Interviewer: The target is a nitroreductase family deazaflavin-dependent oxidoreductase from Microbacteriaceae.

Target sequence: MPPIERMLADVTGGRMQISSVFVPSLILTTRGAKSGLARDTVLMYTADGYGRAIVAGTNWAAPSHPAWTYNLLAHPEAEITVRGRRYVVRASVIDGDARDRVWRHLESQWPEYRAYERDSGRTARLFLLTLVRKLHG

Starting minibinder: LIFPASFFKTPEGRKLYRLYLRNLRKALAEREKEKKRNFPSPEEKEFVLDLLKHEIEVNEKAIQ

Backbone model:
Amino acid sequence: MPPIERMLADVTGGRMQISSVFVPSLILTTRGAKSGLARDTVLMYTADGYGRAIVAGTNWAAPSHPAWTYNLLAHPEAEITVRGRRYVVRASVIDGDARDRVWRHLESQWPEYRAYERDSGRTARLFLLTLVRKLHG
Amino acid sequence: LIFPASFFKTPEGRKLYRLYLRNLRKALAEREKEKKRNFPSPEEKEFVLDLLKHEIEVNEKAIQ
Repeated sequence: MPPIERMLADVTGGRMQISSVFVPSLILTTRGAKSGLARDTVLMYTADGYGRAIVAGTNWAAPSHPAWTYNLLAHPEAEITVRGRRYVVRASVIDGDARDRVWRHLESQWPEYRAYERDSGRTARLFLLTLVRKLHG
Repeated sequence: LIFPASFFKTPEGRKLYRLYLRNLRKALAEREKEKKRNFPSPEEKEFVLDLLKHEIEVNEKAIQ
């Protein structure tokens, strides 16, 4: 399984390439939990259909949580960019019984996506990103 | 166990994407028809539609 071919980001098109398949992505801009400095990360997302984006801290099955999840826990207001349009969003943690429902939603698009959580040996952090306001330019 | 690129090029993988894409298009059509008062703000309607449209566009290209 070639790890370099697993992810290529197309930030101008708002998509991520996993091998030869493009998936929808956004740019998440978080405030560093310790530094306070802006940090950009390209993430896969799916809409929940009710005005929120879902992002998962699978970190490609790495045993540690990705940095952006710590940043959102410390500073839940963030920015996302979707096709060049910028939005301020607020992150809320998906926990409890809602986790299984959200995983089923994610896996309806990406079969076996939850395997990254299993293989990581940790509980992946799941977030809902809810609009606060649109930004200009 | 991870999304192999070859699965999404198989007839089974393409069928899965087409079903998901049809569900996204249905959701988009339903959200476009909703009155603005059913959203917390006009910006929320714009945001919902933008996320769905982007997801649809990317998935449409993925199954070609």

Every complex here is a model, and every binding outcome a prediction rather than a measurement.

What does E43R do? The binder's E43, in helix 3, only grazes target L131, R133 and K134.

Designer: Computed binding goes down, with no reliable pose, so the start remains the reference. Arginine probably brings unwelcome positive charge toward the target's R133 and K134.

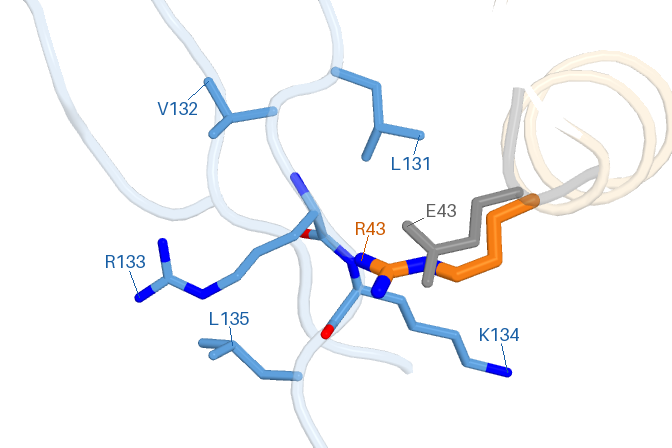
E43R overlaid on the earlier pose near target L131, R133 and K134, with the old side chain gray, the new orange and target residues blue. These views use one predicted model apiece and draw its polar contacts as dashes; only those that persist from model to model count as bonds in the text.

Interviewer: And L1Q? The binder's first residue lightly brushes target E112, A115 and D119.

Designer: This variant is predicted to bind better and becomes the reference. Q1 makes no lasting contact, so its own interactions don't explain why. Elsewhere, binder Y17 picks up target W110.

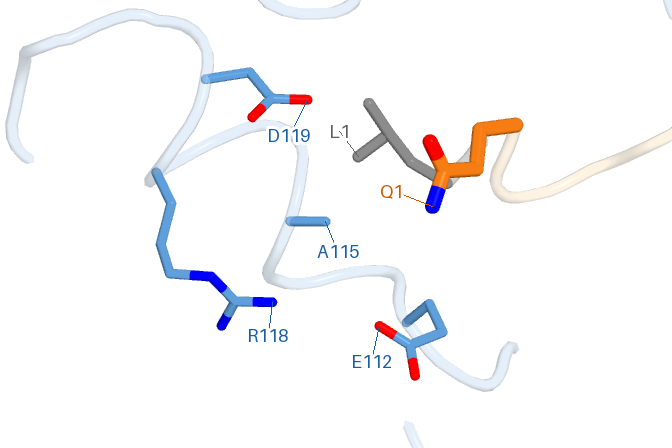
L1Q with target E112, A115 and D119.

Interviewer: Take F47A with L51K, in helix 3. F47 rests against target G51, I80, Y87, V89 and L131. Binder L51 contacts target Y45, R52, A53 and V82, with a backbone hydrogen bond to Y45.

Designer: Computed binding falls sharply, no dependable pose emerges, and both are dropped. Removing a ring and adding charge in a largely hydrophobic patch could each hurt.

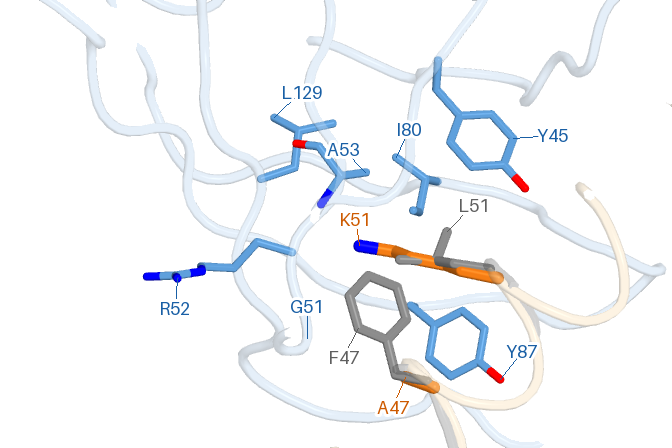
F47A and L51K overlaid on the earlier pose, with target Y45, I80 and Y87.

Interviewer: What about L16H with H54N? L16, in helix 2, touches target P111. H54, in helix 3, lies against target Y45, V82 and R83 and hydrogen-bonds to the S25 backbone.

Designer: The pair is expected to make a stronger binder, and both stay. H16 keeps P111 and adds a hydrogen bond to the target's S108 backbone. N54 keeps V82 and R83 and hydrogen-bonds to Y45 and the G14 backbone. Either set of polar contacts might be responsible.

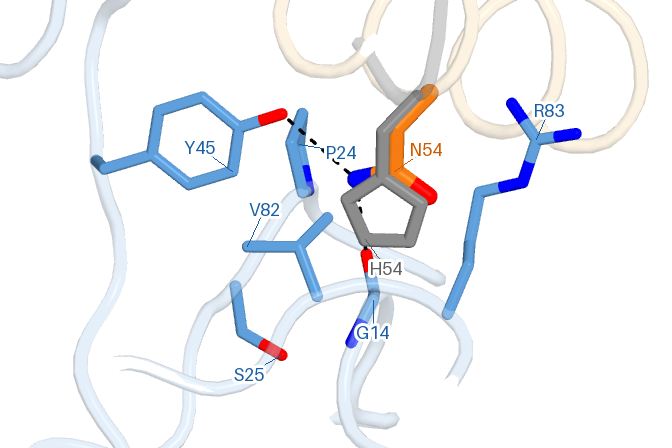
H54N with target G14, Y45, V82 and R83.

Interviewer: Suppose we combine R31D, E44D, E46R and E57A. R31, in helix 2, has no stable partner. In helix 3, E44 touches target L131, while E46 and E57 form salt bridges with target K134 and R83.

Designer: That is predicted to bind much worse, with an uncertain pose, so the reference stands. Losing acids that face basic residues is a plausible cause, though no single change can be blamed.

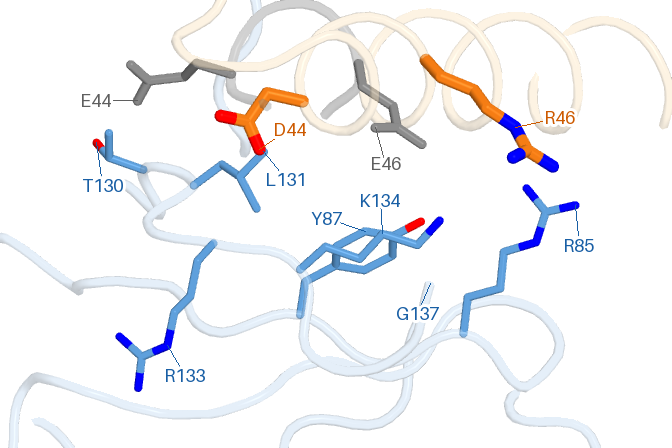
E46R and E44D with target R85, L131 and K134.

Interviewer: How does V58S fare? This helix 3 valine sits against target R15, F22, V23 and P24.

Designer: Computed binding goes up, and serine is carried forward. It retains only V23 and P24, while binder E46 gains a salt bridge with target R85. A smaller residue may let the helix settle differently.

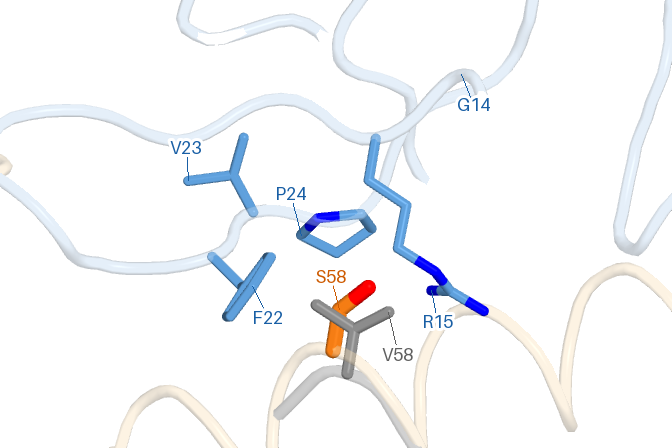
V58S with target F22, V23 and P24.

Interviewer: And F47Y with E57G? F47 contacts target G51, I80, Y87 and L131, and E57 pairs with target R83.

Designer: Expect a far weaker binder, without a trustworthy pose; neither is kept. The hydroxyl may fit the hydrophobic patch poorly, but glycine also removes a salt bridge and tends to loosen helices.

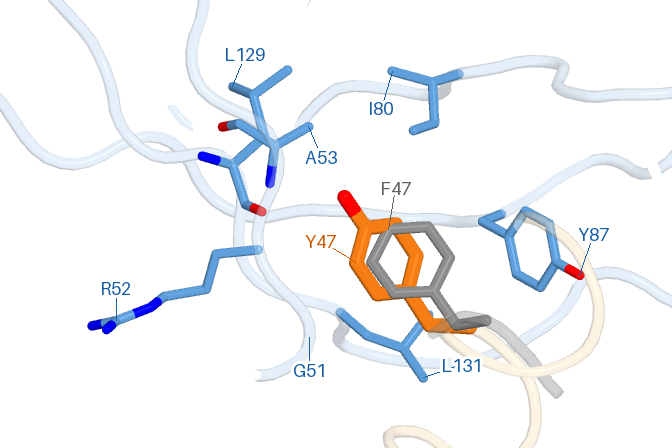
F47Y overlaid on the earlier pose, with target I80, Y87 and L131.

Interviewer: What happens with V48W? V48, in helix 3, touches target G51.

Designer: The variant is predicted to bind worse, so valine stays. Tryptophan spreads over the target's G49, Y50 and G51 loop, and that wider contact doesn't explain the decline.

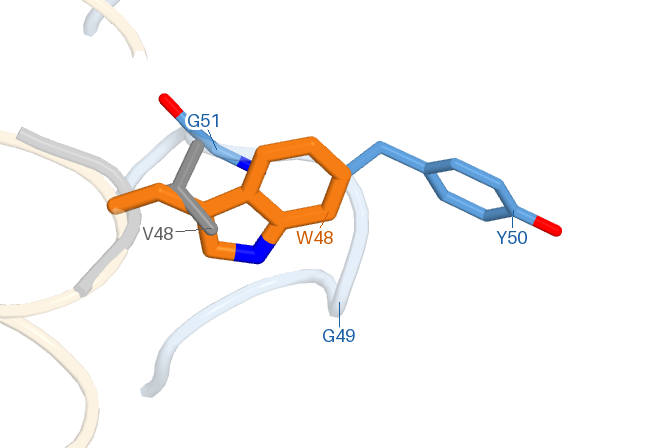
V48W with target G49, Y50 and G51.

Interviewer: Consider A5L with V48T. A5, in helix 1, touches target I18 and S19, while V48 still meets target G51.

Designer: Computed binding holds steady, and neither is adopted. L5 touches I18, and T48 keeps G51. Threonine's similar shape may preserve valine's fit.

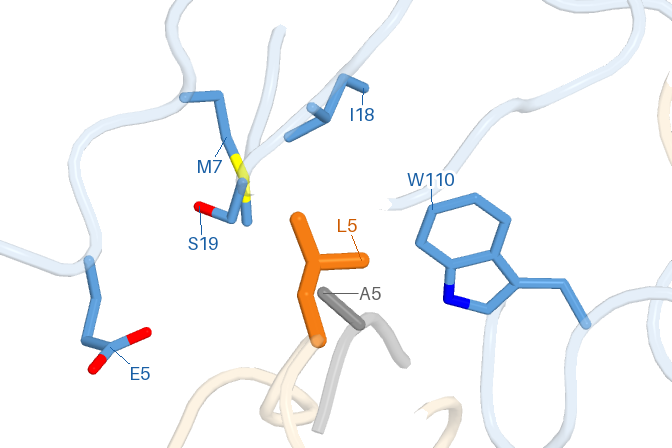
A5L with target I18 and S19.

Interviewer: What of Y20M, in helix 2? The tyrosine leans on target Q109.

Designer: Methionine is predicted to bind better and joins the reference. It keeps Q109 and reaches target W110, perhaps because a flexible nonpolar chain fits against that ring more easily. Binder H16 trades its S108 hydrogen bond for contact with Q109.

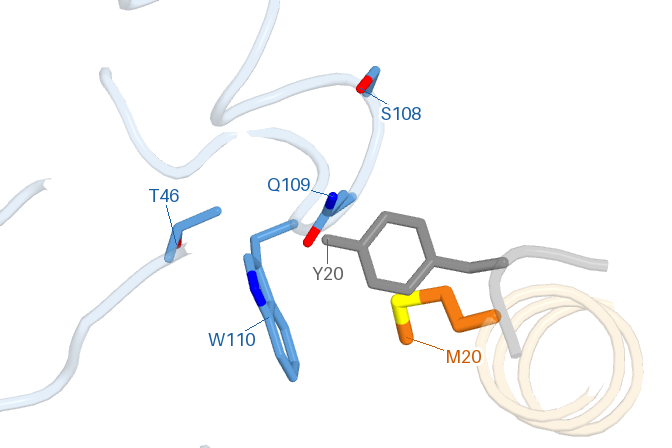
Y20M with target Q109 and W110.

Interviewer: And E43D? E43 now touches target K134 and hydrogen-bonds to its backbone.

Designer: Predicted binding is about the same, so glutamate remains. Aspartate preserves both interactions, suggesting that either acid's length will do.

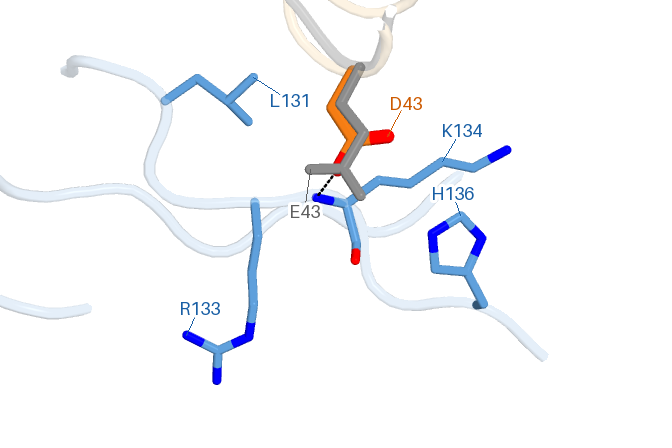
E43D with target R133 and K134.

Interviewer: Now take P4F, A5L, Y17L and V48W together. In helix 1, P4 touches target E112, and A5 skims target S19, S20 and V21. Y17, in helix 2, contacts target W110 and hydrogen-bonds to the F22 backbone. V48 meets target G51.

Designer: Computed binding rises, and the whole set enters the reference. F4 nestles among target M44, W60, W110, Y113 and Y116, taking over M44 and W110 from binder F3. L5 contacts I18, S19 and V21, L17 hardly reaches W110, and W48 again covers G49 to G51.

F4's aromatic packing is a tempting explanation, but nothing isolates it. W48 was unfavorable alone, so it may simply be carried by the others.

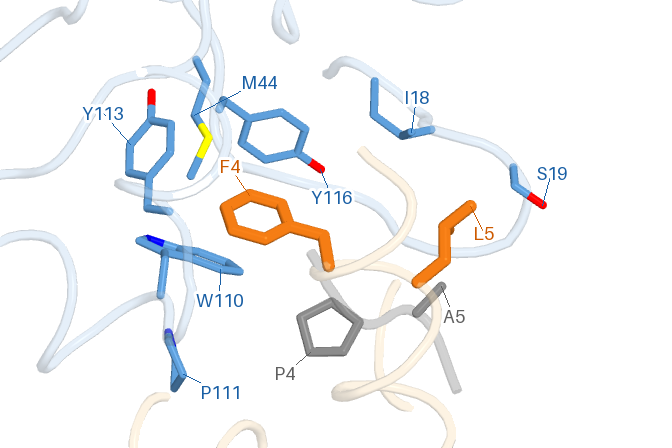
P4F and A5L with target I18, M44, W110, Y113 and Y116.

Interviewer: What does K61R do? This lysine, late in helix 3, rests on target F22.

Designer: Computed binding barely moves, and lysine is retained. Arginine shifts to target V21 and hydrogen-bonds to its backbone, apparently an even trade.

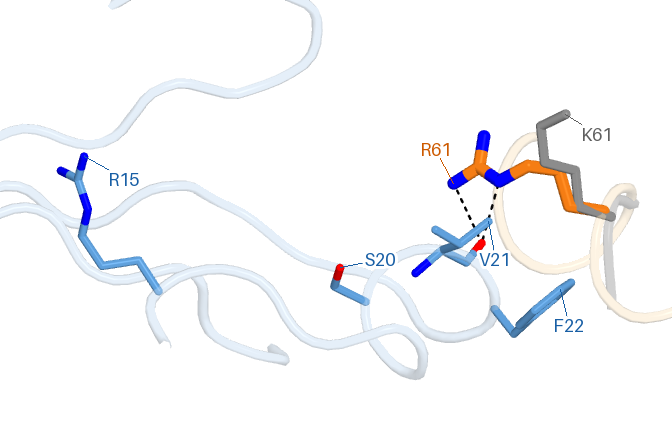
K61R with target V21 and F22.

Interviewer: And Q1E alongside K61R? Q1 now touches target Y116, and K61 still touches target F22.

Designer: The prediction is essentially unchanged, as is the reference. E1 only brushes Y116, while R61 contacts F22 and hydrogen-bonds to the V21 backbone. Both positions seem to tolerate these swaps.

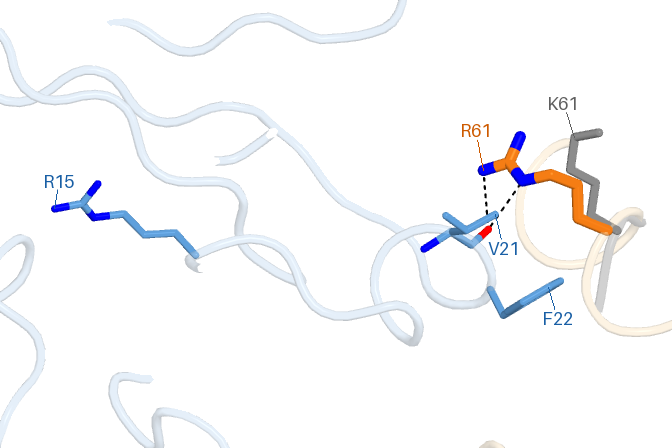
K61R with target R15, V21 and F22.

Interviewer: How about E43D with E44F? E43 holds target K134 through packing and a backbone hydrogen bond, and E44 lies against target L131.

Designer: This is expected to be a stronger binder, and both are kept. D43 maintains the K134 contacts, while F44 touches target G51 as well as L131. Since E43D alone was neutral in an earlier reference, the likelier contributor is phenylalanine, a better partner for leucine than an acid is.

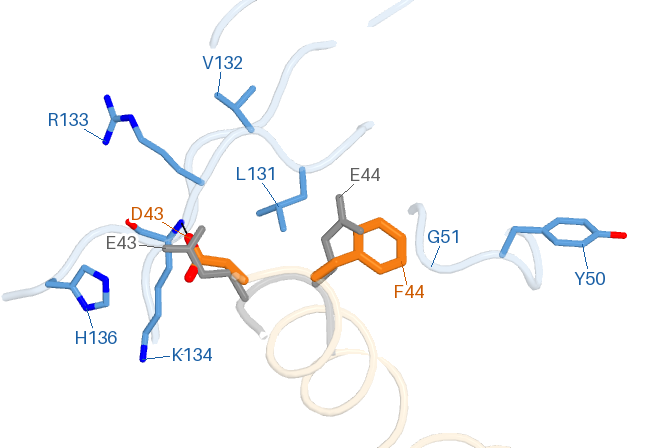
E43D and E44F with target G51, L131 and K134.

Interviewer: And F47L? The ring sits against target I80, Y87 and L131.

Designer: Computed binding drops steeply and the pose becomes unreliable, so phenylalanine stays. Leucine is also hydrophobic, which suggests that this patch needs the ring's size and flat shape.

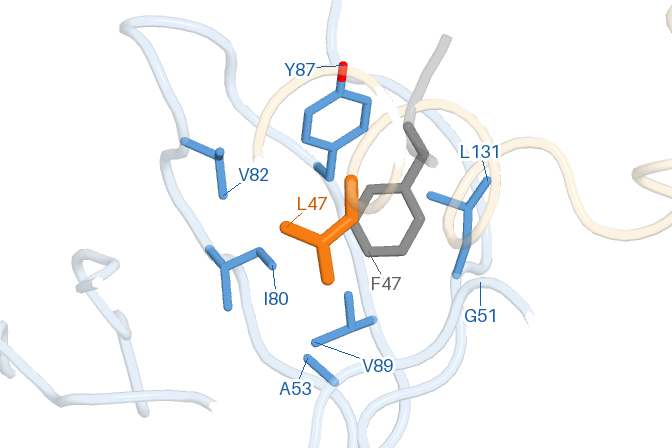
F47L overlaid on the earlier pose, with target I80, Y87 and L131.

Interviewer: Which design comes out best overall?

Designer: The reference that gained E43D and E44F. It is predicted to bind far better than the start, with a confidently modeled interface.

Its sequence is: QIFFLSFFKTPEGRKHLRLMLRNLRKALAEREKEKKRNFPSPDFKEFWLDLLKNEIESNEKAIQ

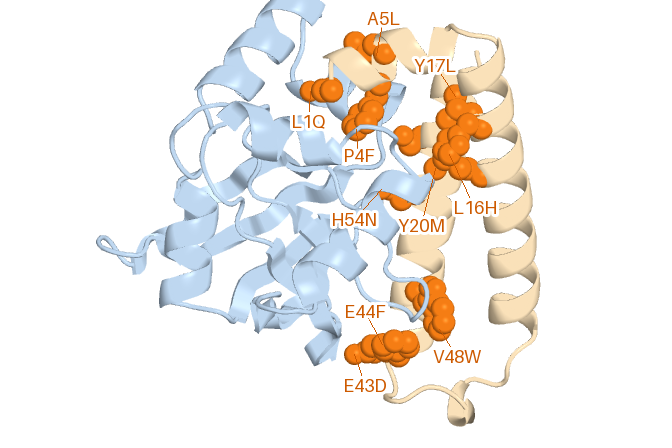
The final complex, with the target pale blue, the binder pale orange and side chains that differ from the start as orange spheres.

Interviewer: So what does this target want from a binder?

Designer: The predictions favor a hydrophobic center on helix 3: F47 against target I80, Y87 and L131, with F44 beside it and L51 on target Y45. Around it they favor acids, with binder D43, E46, D50 and E57 facing target K134, R85 and R83. Farther along, the compact polar N54 and S58 hydrogen-bond to the target's backbone at S25 and V23.

On the other helices, the favored design places aromatic F4 among target M44, W110, Y113 and Y116, flexible M20 against W110, and H16 beside Q109 and P111. Support for F4, H16, N54, L51 and the salt bridges is less direct, since none was changed alone.

The predictions argue most clearly against replacing F47, even with leucine. They also disfavor arginine at 43, stripping the acids that face basic residues, and adding bulk at 48 on its own.